Replacements in a nanobody designed against PuuR

The target was the HTH-type transcriptional regulator PuuR from Planctomycetaceae, possibly a single domain of it.

Target sequence: MTTIEEKFGKIVRQLREQQGHSQEGFASLAGVHRTYMSSIERGKVQVSIHVAQKLADALGMPLSKVFAQLEKLP

Starting nanobody, numbered sequentially along the chain: QVQLVESGGGSVQAGGSLRLSCAASGQFALVNIVGWFRQAPGKEREGVAALRIYKGTTYYADSVKGRFTVSLDNAKNTVYLQMNSLKPEDTALYYCAAEFRKTASEDRPEDYKYWGQGTQVTVSA

Predicted starting complex, target first:
Amino acid sequence: MTTIEEKFGKIVRQLREQQGHSQEGFASLAGVHRTYMSSIERGKVQVSIHVAQKLADALGMPLSKVFAQLEKLP
Amino acid sequence: QVQLVESGGGSVQAGGSLRLSCAASGQFALVNIVGWFRQAPGKEREGVAALRIYKGTTYYADSVKGRFTVSLDNAKNTVYLQMNSLKPEDTALYYCAAEFRKTASEDRPEDYKYWGQGTQVTVSA
Repeated sequence: MTTIEEKFGKIVRQLREQQGHSQEGFASLAGVHRTYMSSIERGKVQVSIHVAQKLADALGMPLSKVFAQLEKLP
Repeated sequence: QVQLVESGGGSVQAGGSLRLSCAASGQFALVNIVGWFRQAPGKEREGVAALRIYKGTTYYADSVKGRFTVSLDNAKNTVYLQMNSLKPEDTALYYCAAEFRKTASEDRPEDYKYWGQGTQVTVSA
């Protein structure tokens, strides 16, 4: 069973890659440490609403739209 | 992947109006910015107008401010460029372009990944 942390990490990674950002470059854009960014994308941490908003801001998308993309995952 | 198809170009006399359409298909939900560019023969492609989809902010080149308006129809995934008070110097091939990154500059063509084929606008004196 895929956890919500795993789904969130996957969609953040997919959206980041579709924008052509490296993980390190995206972490800098989002204002998070690169090792934390790696843990987020691998679904190894529970992400706060505050951090989720920072990631959405870096993507240039409303957080609601990020979750809409997540909800399309199988 | 996003595909863009422009339409609405044509010939008009100075002072006339045209509305260009940029119909998007594919992953339009991931597009952060749509820009309109134009290229006259022998000139470089230049930014005309842009719309940041989620912020709702617009950009206009000084040469078109007050005459051109960019807008979005979300239901049709279509961005419009309303061109009023057209001048002969507006004659060009007009392109729409799209980019996923919010860091793209509104008027820099090299910052946009997805492009339409262009539609010709000709304004006679």

All structures and binding effects described here were inferred by computation, and none was measured.

1. N32T in the binder was predicted to be on par with the starting design, which served as the first reference. N32, in CDR1, lay against G60 in a target loop, and threonine did the same. Glycine has no side chain, so a neighbor can come close to its backbone, and either small polar residue apparently fitted there. The replacement was not kept.

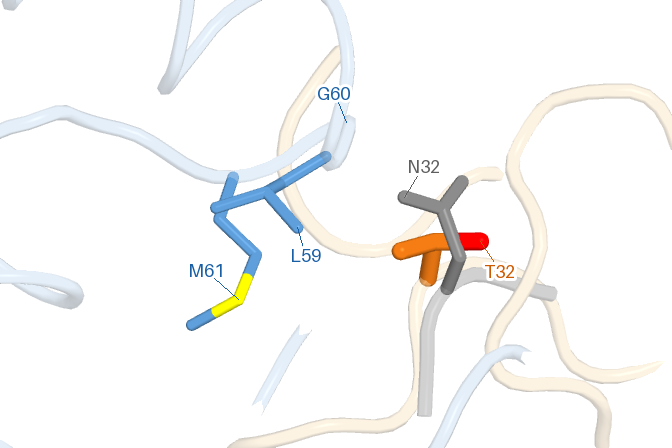
N32T near target L59, G60 and M61, with the old side chain in gray, the new one in orange and target residues in blue. Throughout, dashed lines are the polar contacts of just the one model drawn; only those that persist from model to model count as bonds in the text.

2. The predicted effect of A29F on binding was positive. In CDR1, the alanine had only grazed target M61 and Q69, whereas the phenylalanine ring rested against Q69 on a target helix. The binder's neighboring L30 moved from target L15 and Q69 to Q18, and its K102 gained contact with target D57. The ring probably covered surface that a methyl group could not reach, although the rearrangement around it may also have contributed. This variant became the reference.

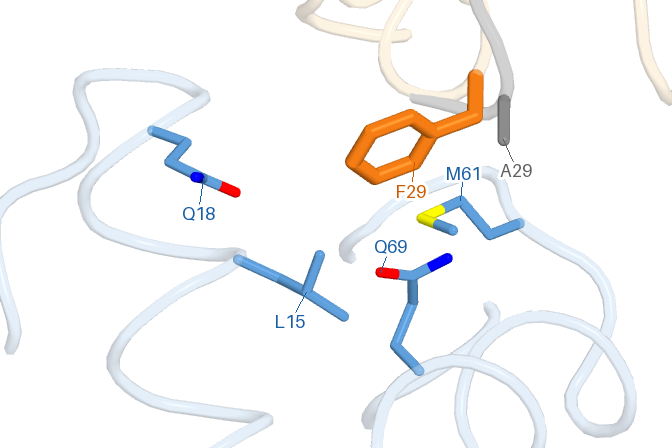
A29F with target L15, Q18, M61 and Q69.

3. Applied to this binder, K102Q was predicted to be neutral for binding. K102, in CDR3, had formed a hydrogen bond with the backbone of target D57 and touched D57, A58 and G60, where a helix runs into a loop. Glutamine retained only the contact with G60. Since little changed overall, neither the positive charge nor the hydrogen bond seemed essential. An exposed hydrogen bond often adds little, because water can satisfy the same groups. The reference kept its lysine.

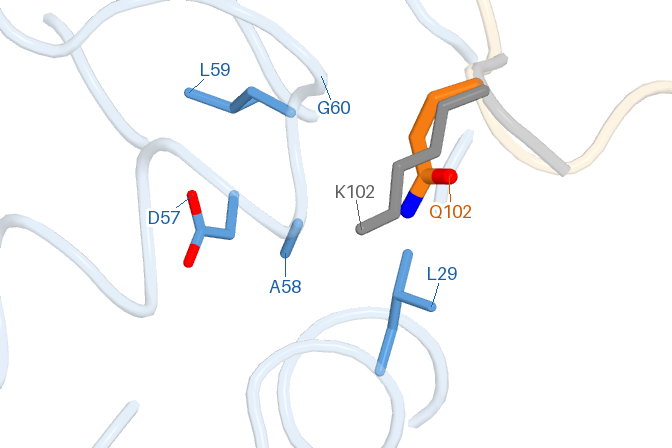
K102Q beside target L29 and the stretch from D57 to G60.

4. With K102I, modelled engagement of the target was reduced relative to the reference. Isoleucine leaned on target L29 and A58, giving up both D57 and G60. The lost hydrogen bond was an unlikely explanation on its own, as glutamine had lost it too. More plausibly, a long, flexible polar side chain could lie along target G60, while a hydrophobic one branched close to its backbone could not. The variant was dropped.

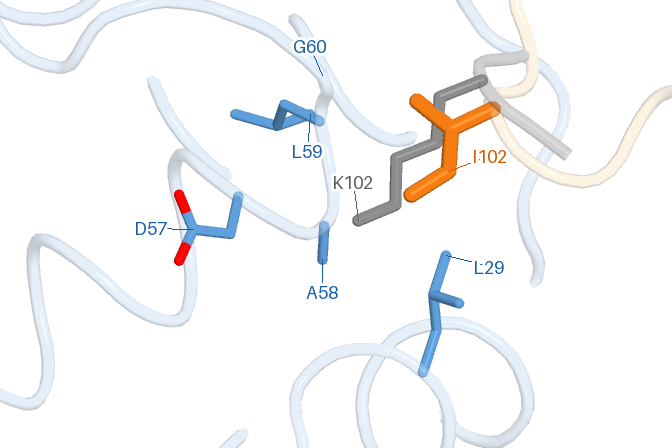
K102I with target L29, D57, A58 and G60.

5. F100M gave what was likely a better binder than the reference. At this CDR3 position, both phenylalanine and methionine lay against target Q19, at the end of a helix, and made a hydrogen bond involving backbone atoms. The differences appeared elsewhere: binder L30 gained a backbone hydrogen bond with Q19, and binder K102 lost touch with target A58. The slimmer, more flexible methionine may have let CDR1 and CDR3 settle around Q19 together. F100M joined A29F in the new reference.

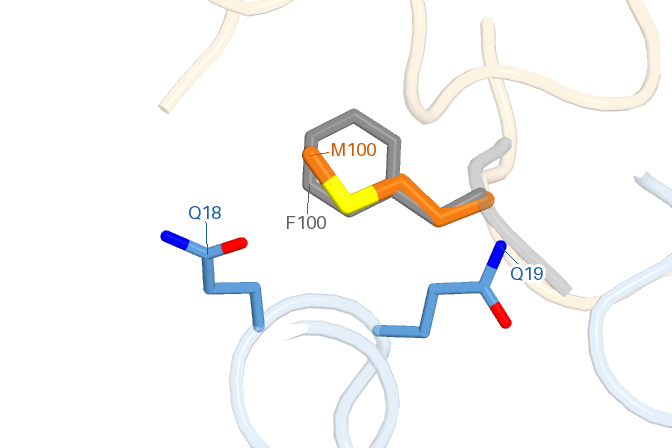
F100M next to target Q18 and Q19.

6. The computed effect of Y54M on binding was strongly negative. Y54, in CDR2, had rested on M61 and P62 in the target loop and on K65 in the helix that follows. With methionine, the nanobody could not be placed reliably on the target, so no new contacts could be described. Aromatic rings stack well against proline and against the long carbon chains of methionine and lysine, and a flexible side chain probably could not supply the same flat surface. Y54 stayed.

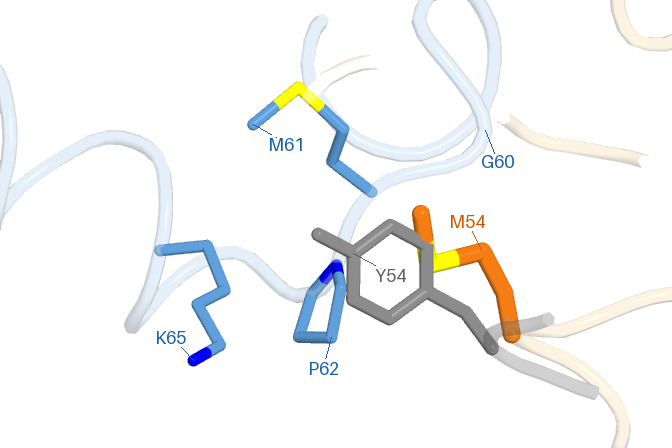
Y54M, laid onto the earlier design's pose, with target G60, M61, P62 and K65.

7. Y54D was predicted to be highly detrimental to binding, and it too left no trustworthy model of the complex. Aspartate could in principle pair with target K65, but it is short and charged, whereas the tyrosine had covered the largely nonpolar surface of target M61 and P62. Any attraction to the lysine seemed unable to make up for the missing ring. The reference was unchanged.

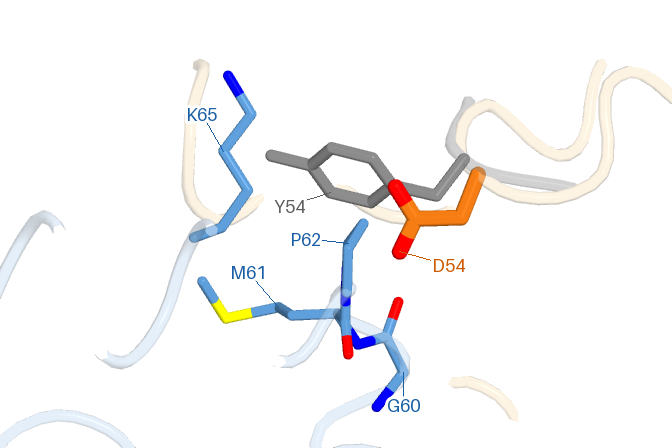
Y54D, superimposed on the earlier design's pose, near target M61, P62 and K65.

8. After Y54T, predicted engagement of the target fell far below that of the reference. The binding arrangement was again uncertain. Threonine has a hydroxyl group, as tyrosine does, but holds it close to the backbone and has little surface with which to span target M61, P62 and K65. A hydroxyl alone therefore appeared insufficient, and the variant was discarded.

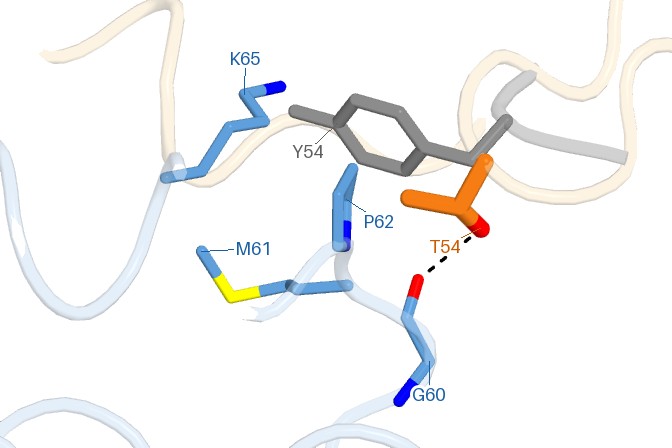
Y54T facing target G60, M61, P62 and K65.

9. F29L+N32G made what was likely a much poorer binder than the reference. In that reference, binder F29 lay against target Q69, while binder N32 touched target G60 and now also formed a hydrogen bond with the backbone of L59. The variant had no dependable placement on the target. Leucine offers no flat ring, and glycine removes the amide while making a loop more flexible. Either change could have unsettled CDR1, and their effects could not be separated. Neither was kept.

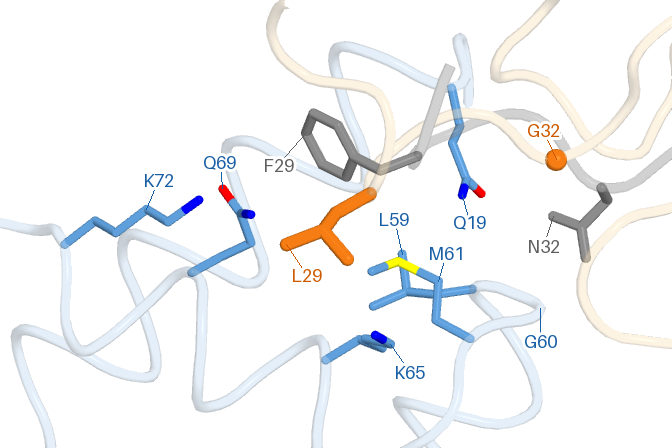
F29L+N32G with target residues including L59, G60, M61 and Q69.

10. The effect of L30T+R101L on modelled binding was sharply negative. Binder L30 had touched target Q18 and made its backbone hydrogen bond with Q19. R101, in CDR3, had started out against target Q19 and G20 but by this stage lay against H21. No reliable complex emerged for the variant. Threonine reduced the nonpolar surface at position 30, and leucine removed length and charge at position 101, but the loss could not be assigned to either one. Both original residues remained.

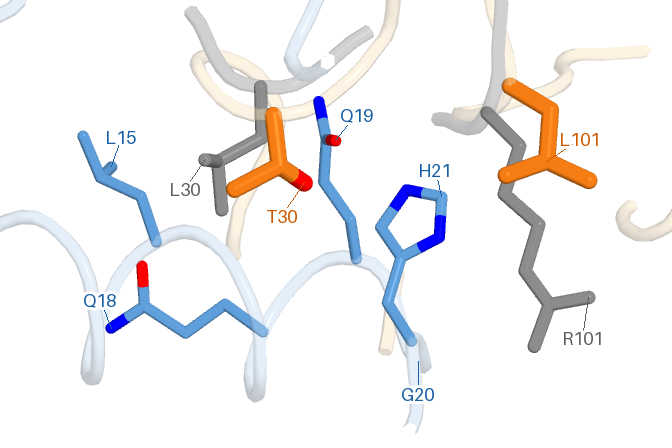
L30T+R101L with target L15, Q18, Q19, G20 and H21.

11. On its own, L30F was predicted to be very unfavorable for binding. The leucine's contacts with target Q18 and Q19 gave way to an arrangement too uncertain to interpret. A backbone hydrogen bond needs no particular side chain, but it does need the main chain to come close, and a rigid ring may have prevented that. Leucine's size and shape seemed to suit this spot, and it was retained.

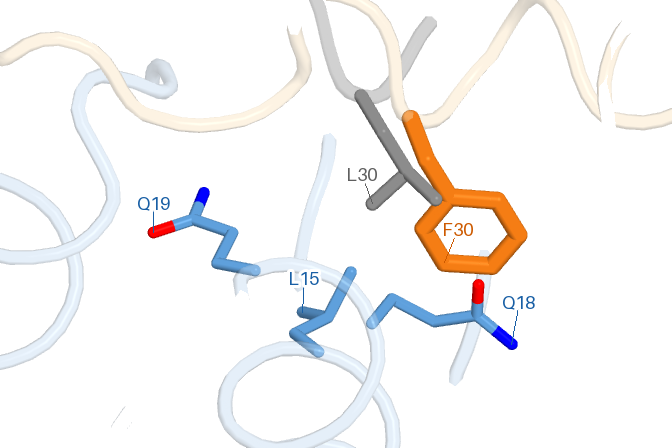
L30F beside target L15, Q18 and Q19.

12. With F29A, computed engagement of the target was greatly reduced. The restored alanine once more only brushed target M61 and Q69. Binder L30 returned to target L15 and Q69 and lost its hydrogen bond with Q19, while binder M100 gained contact with target Q18. This mirrored the shift in variant 2, suggesting that F29 both covered Q69 and held its neighbor toward Q18 and Q19. The reference kept F29.

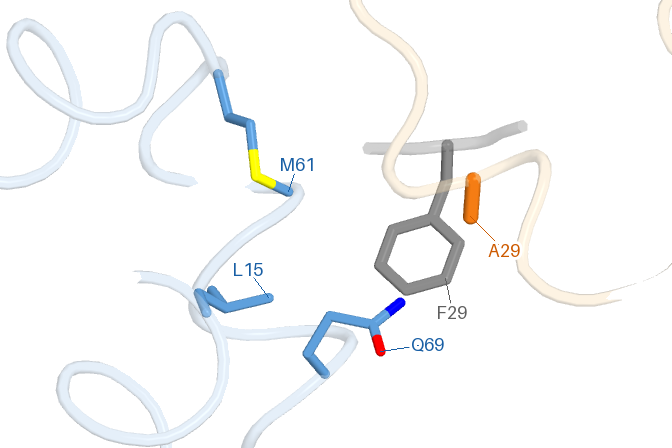
F29A with target L15, M61 and Q69.

13. K102Q+T103E in the binder likely improved on the reference. As before, glutamine at position 102 kept the contact with target G60 and gave up the hydrogen bond to the D57 backbone. Next to it in CDR3, T103 had touched L29 on a target helix. Glutamate preserved that contact and added a hydrogen bond to target H21, in a loop. Its methylene groups can lie against leucine while its carboxylate accepts a hydrogen bond from histidine. K102Q alone had been neutral, which pointed to T103E, though that comparison had used an earlier reference. Both replacements were carried forward.

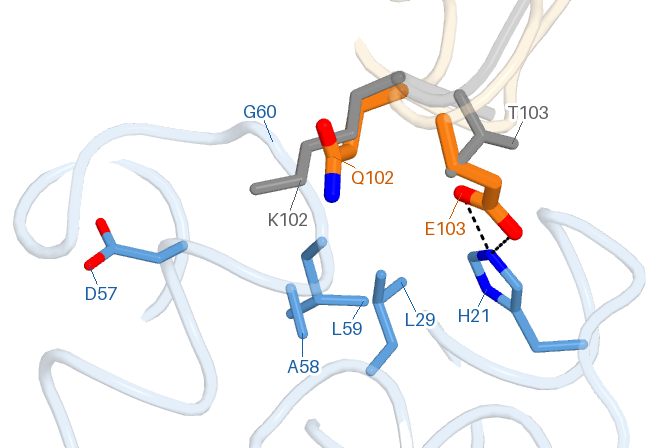
K102Q+T103E with target H21, L29 and the stretch from D57 to G60.

14. The predicted effect of Y54L on binding was severely negative. As with the other replacements at this position, no credible placement was found for the nanobody. Leucine is hydrophobic and might have been expected to suit target M61 and P62, but it is shorter than tyrosine and not planar. Together with the methionine result, this suggested that the patch reaching to target K65 needed a broad ring as well as nonpolar character. Tyrosine was kept.

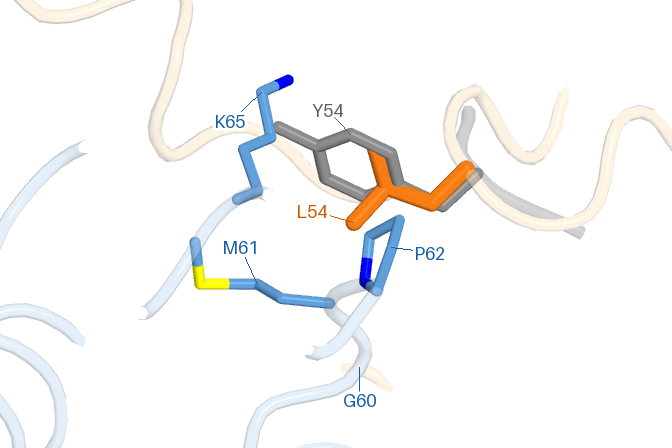
Y54L near target G60, M61, P62 and K65.

15. Applied to the reference, N32L+M100F was predicted to be detrimental to binding. Leucine at position 32 still touched target G60 but could not make asparagine's hydrogen bond to the L59 backbone. Phenylalanine at position 100 kept methionine's contacts with target Q19, yet binder L30 lost its hydrogen bond there, reversing the gain of variant 5. Binder R101 moved from target H21 to Q19, and binder E103 came away from target L29. New hydrogen bonds from binder Q102 to the backbone of target D57 and A58 apparently did not compensate. Either replacement could have contributed, and neither was adopted.

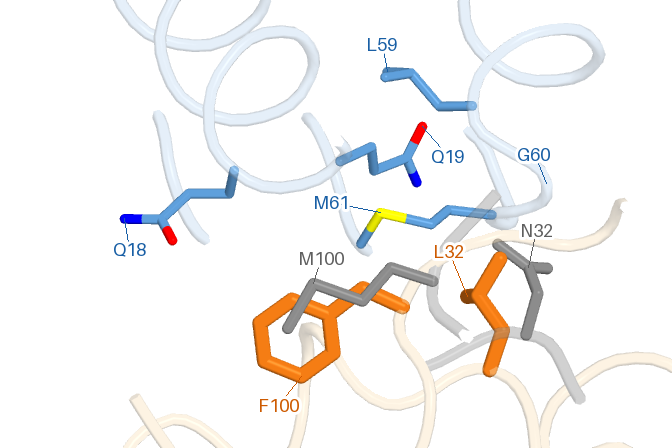
N32L+M100F with target Q18, Q19, L59, G60 and M61.

16. With Y54Q+E103W, expected engagement of the target dropped steeply. The variant gave no reliable picture of the complex. It removed the binder's ring from target M61, P62 and K65, and put a bulky indole where glutamate had bonded to target H21 and touched L29. The earlier results at position 54 suggested that losing tyrosine could have been enough, so little could be concluded about tryptophan at position 103. The reference stood.

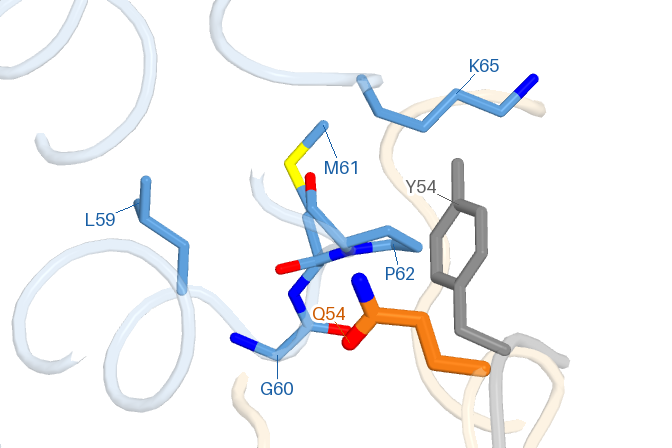
Y54Q, laid onto the earlier design's pose, with target residues L59 to P62 and K65.

17. E103L produced what was likely a far weaker binder than the reference. Leucine maintained the contact with target L29 but could not form a hydrogen bond with H21. Binder Q102 gained a hydrogen bond to the backbone of target D57, which again did not offset the loss. Threonine and leucine had both touched L29 without bonding to H21, so glutamate's advantage probably lay in its carboxylate. This supported the reading of variant 13, and E103 remained.

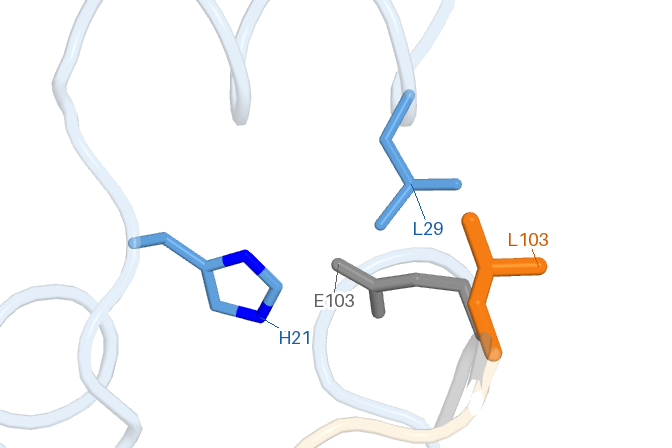
E103L with target H21 and L29.

18. The modelled effect of F29A+N32L on binding was heavily negative. Alanine at position 29 hardly reached target M61 and Q69, and leucine at position 32 kept G60 but lost the bond to the L59 backbone. Binder L30 slid back to target L15 and Q69, leaving Q18 and its hydrogen bond with Q19. Binder M100 also stopped lying against target Q19, although binder R101 gained contact there. F29A alone had caused a similar shift and a large predicted loss in variant 12, so the share due to N32L remained unclear. The variant was not kept.

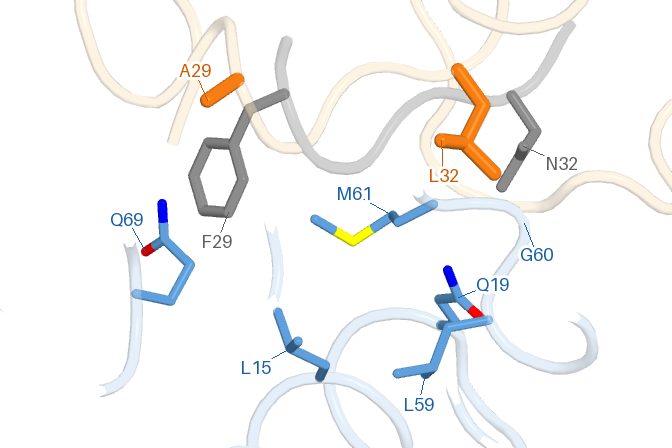
F29A+N32L with target L15, Q19, L59, G60, M61 and Q69.

The best design overall was variant 13, which carried A29F+F100M+K102Q+T103E. It was predicted to bind far better than the starting nanobody, and its interface was modelled with confidence.

Final sequence: QVQLVESGGGSVQAGGSLRLSCAASGQFFLVNIVGWFRQAPGKEREGVAALRIYKGTTYYADSVKGRFTVSLDNAKNTVYLQMNSLKPEDTALYYCAAEMRQEASEDRPEDYKYWGQGTQVTVSA

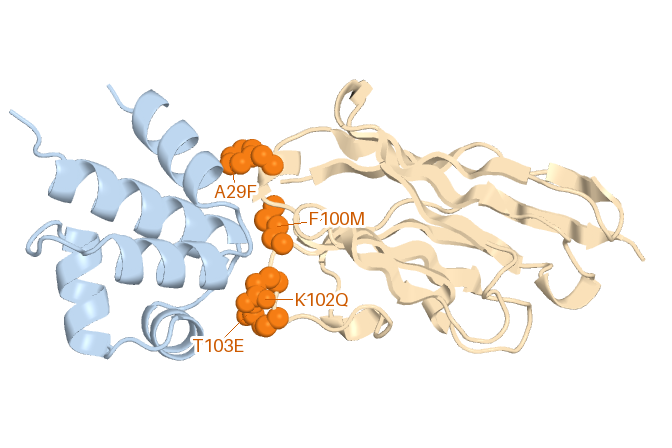
The whole final complex, with the target in pale blue, the binder in pale orange and the side chains that differ from the start as orange spheres.

For this target, the predictions favored a binder whose three CDRs each supplied a well-fitted surface. In CDR2, they favored tyrosine at position 54, spread over target M61, P62 and K65. In CDR1, they favored phenylalanine at position 29 against target Q69, leucine at 30 against Q18 and Q19, and a small polar residue at 32 beside G60, where asparagine could also bond to the L59 backbone. In CDR3, they favored a flexible methionine at position 100 against target Q19, a long polar residue such as lysine or glutamine at 102 along G60, and glutamate at 103 to bond with H21 while touching L29. Binder R101 also lay against target H21, but it was never replaced alone.

The predictions argued against the non-aromatic residues tried at binder position 54, alanine at 29, phenylalanine at 30 or 100, isoleucine at 102 and leucine at 103. Added hydrophobicity was no general route to better predicted binding, and hydrogen bonds differed in value. Those with target Q19 and H21 accompanied predicted gains, whereas the one with the D57 backbone appeared dispensable.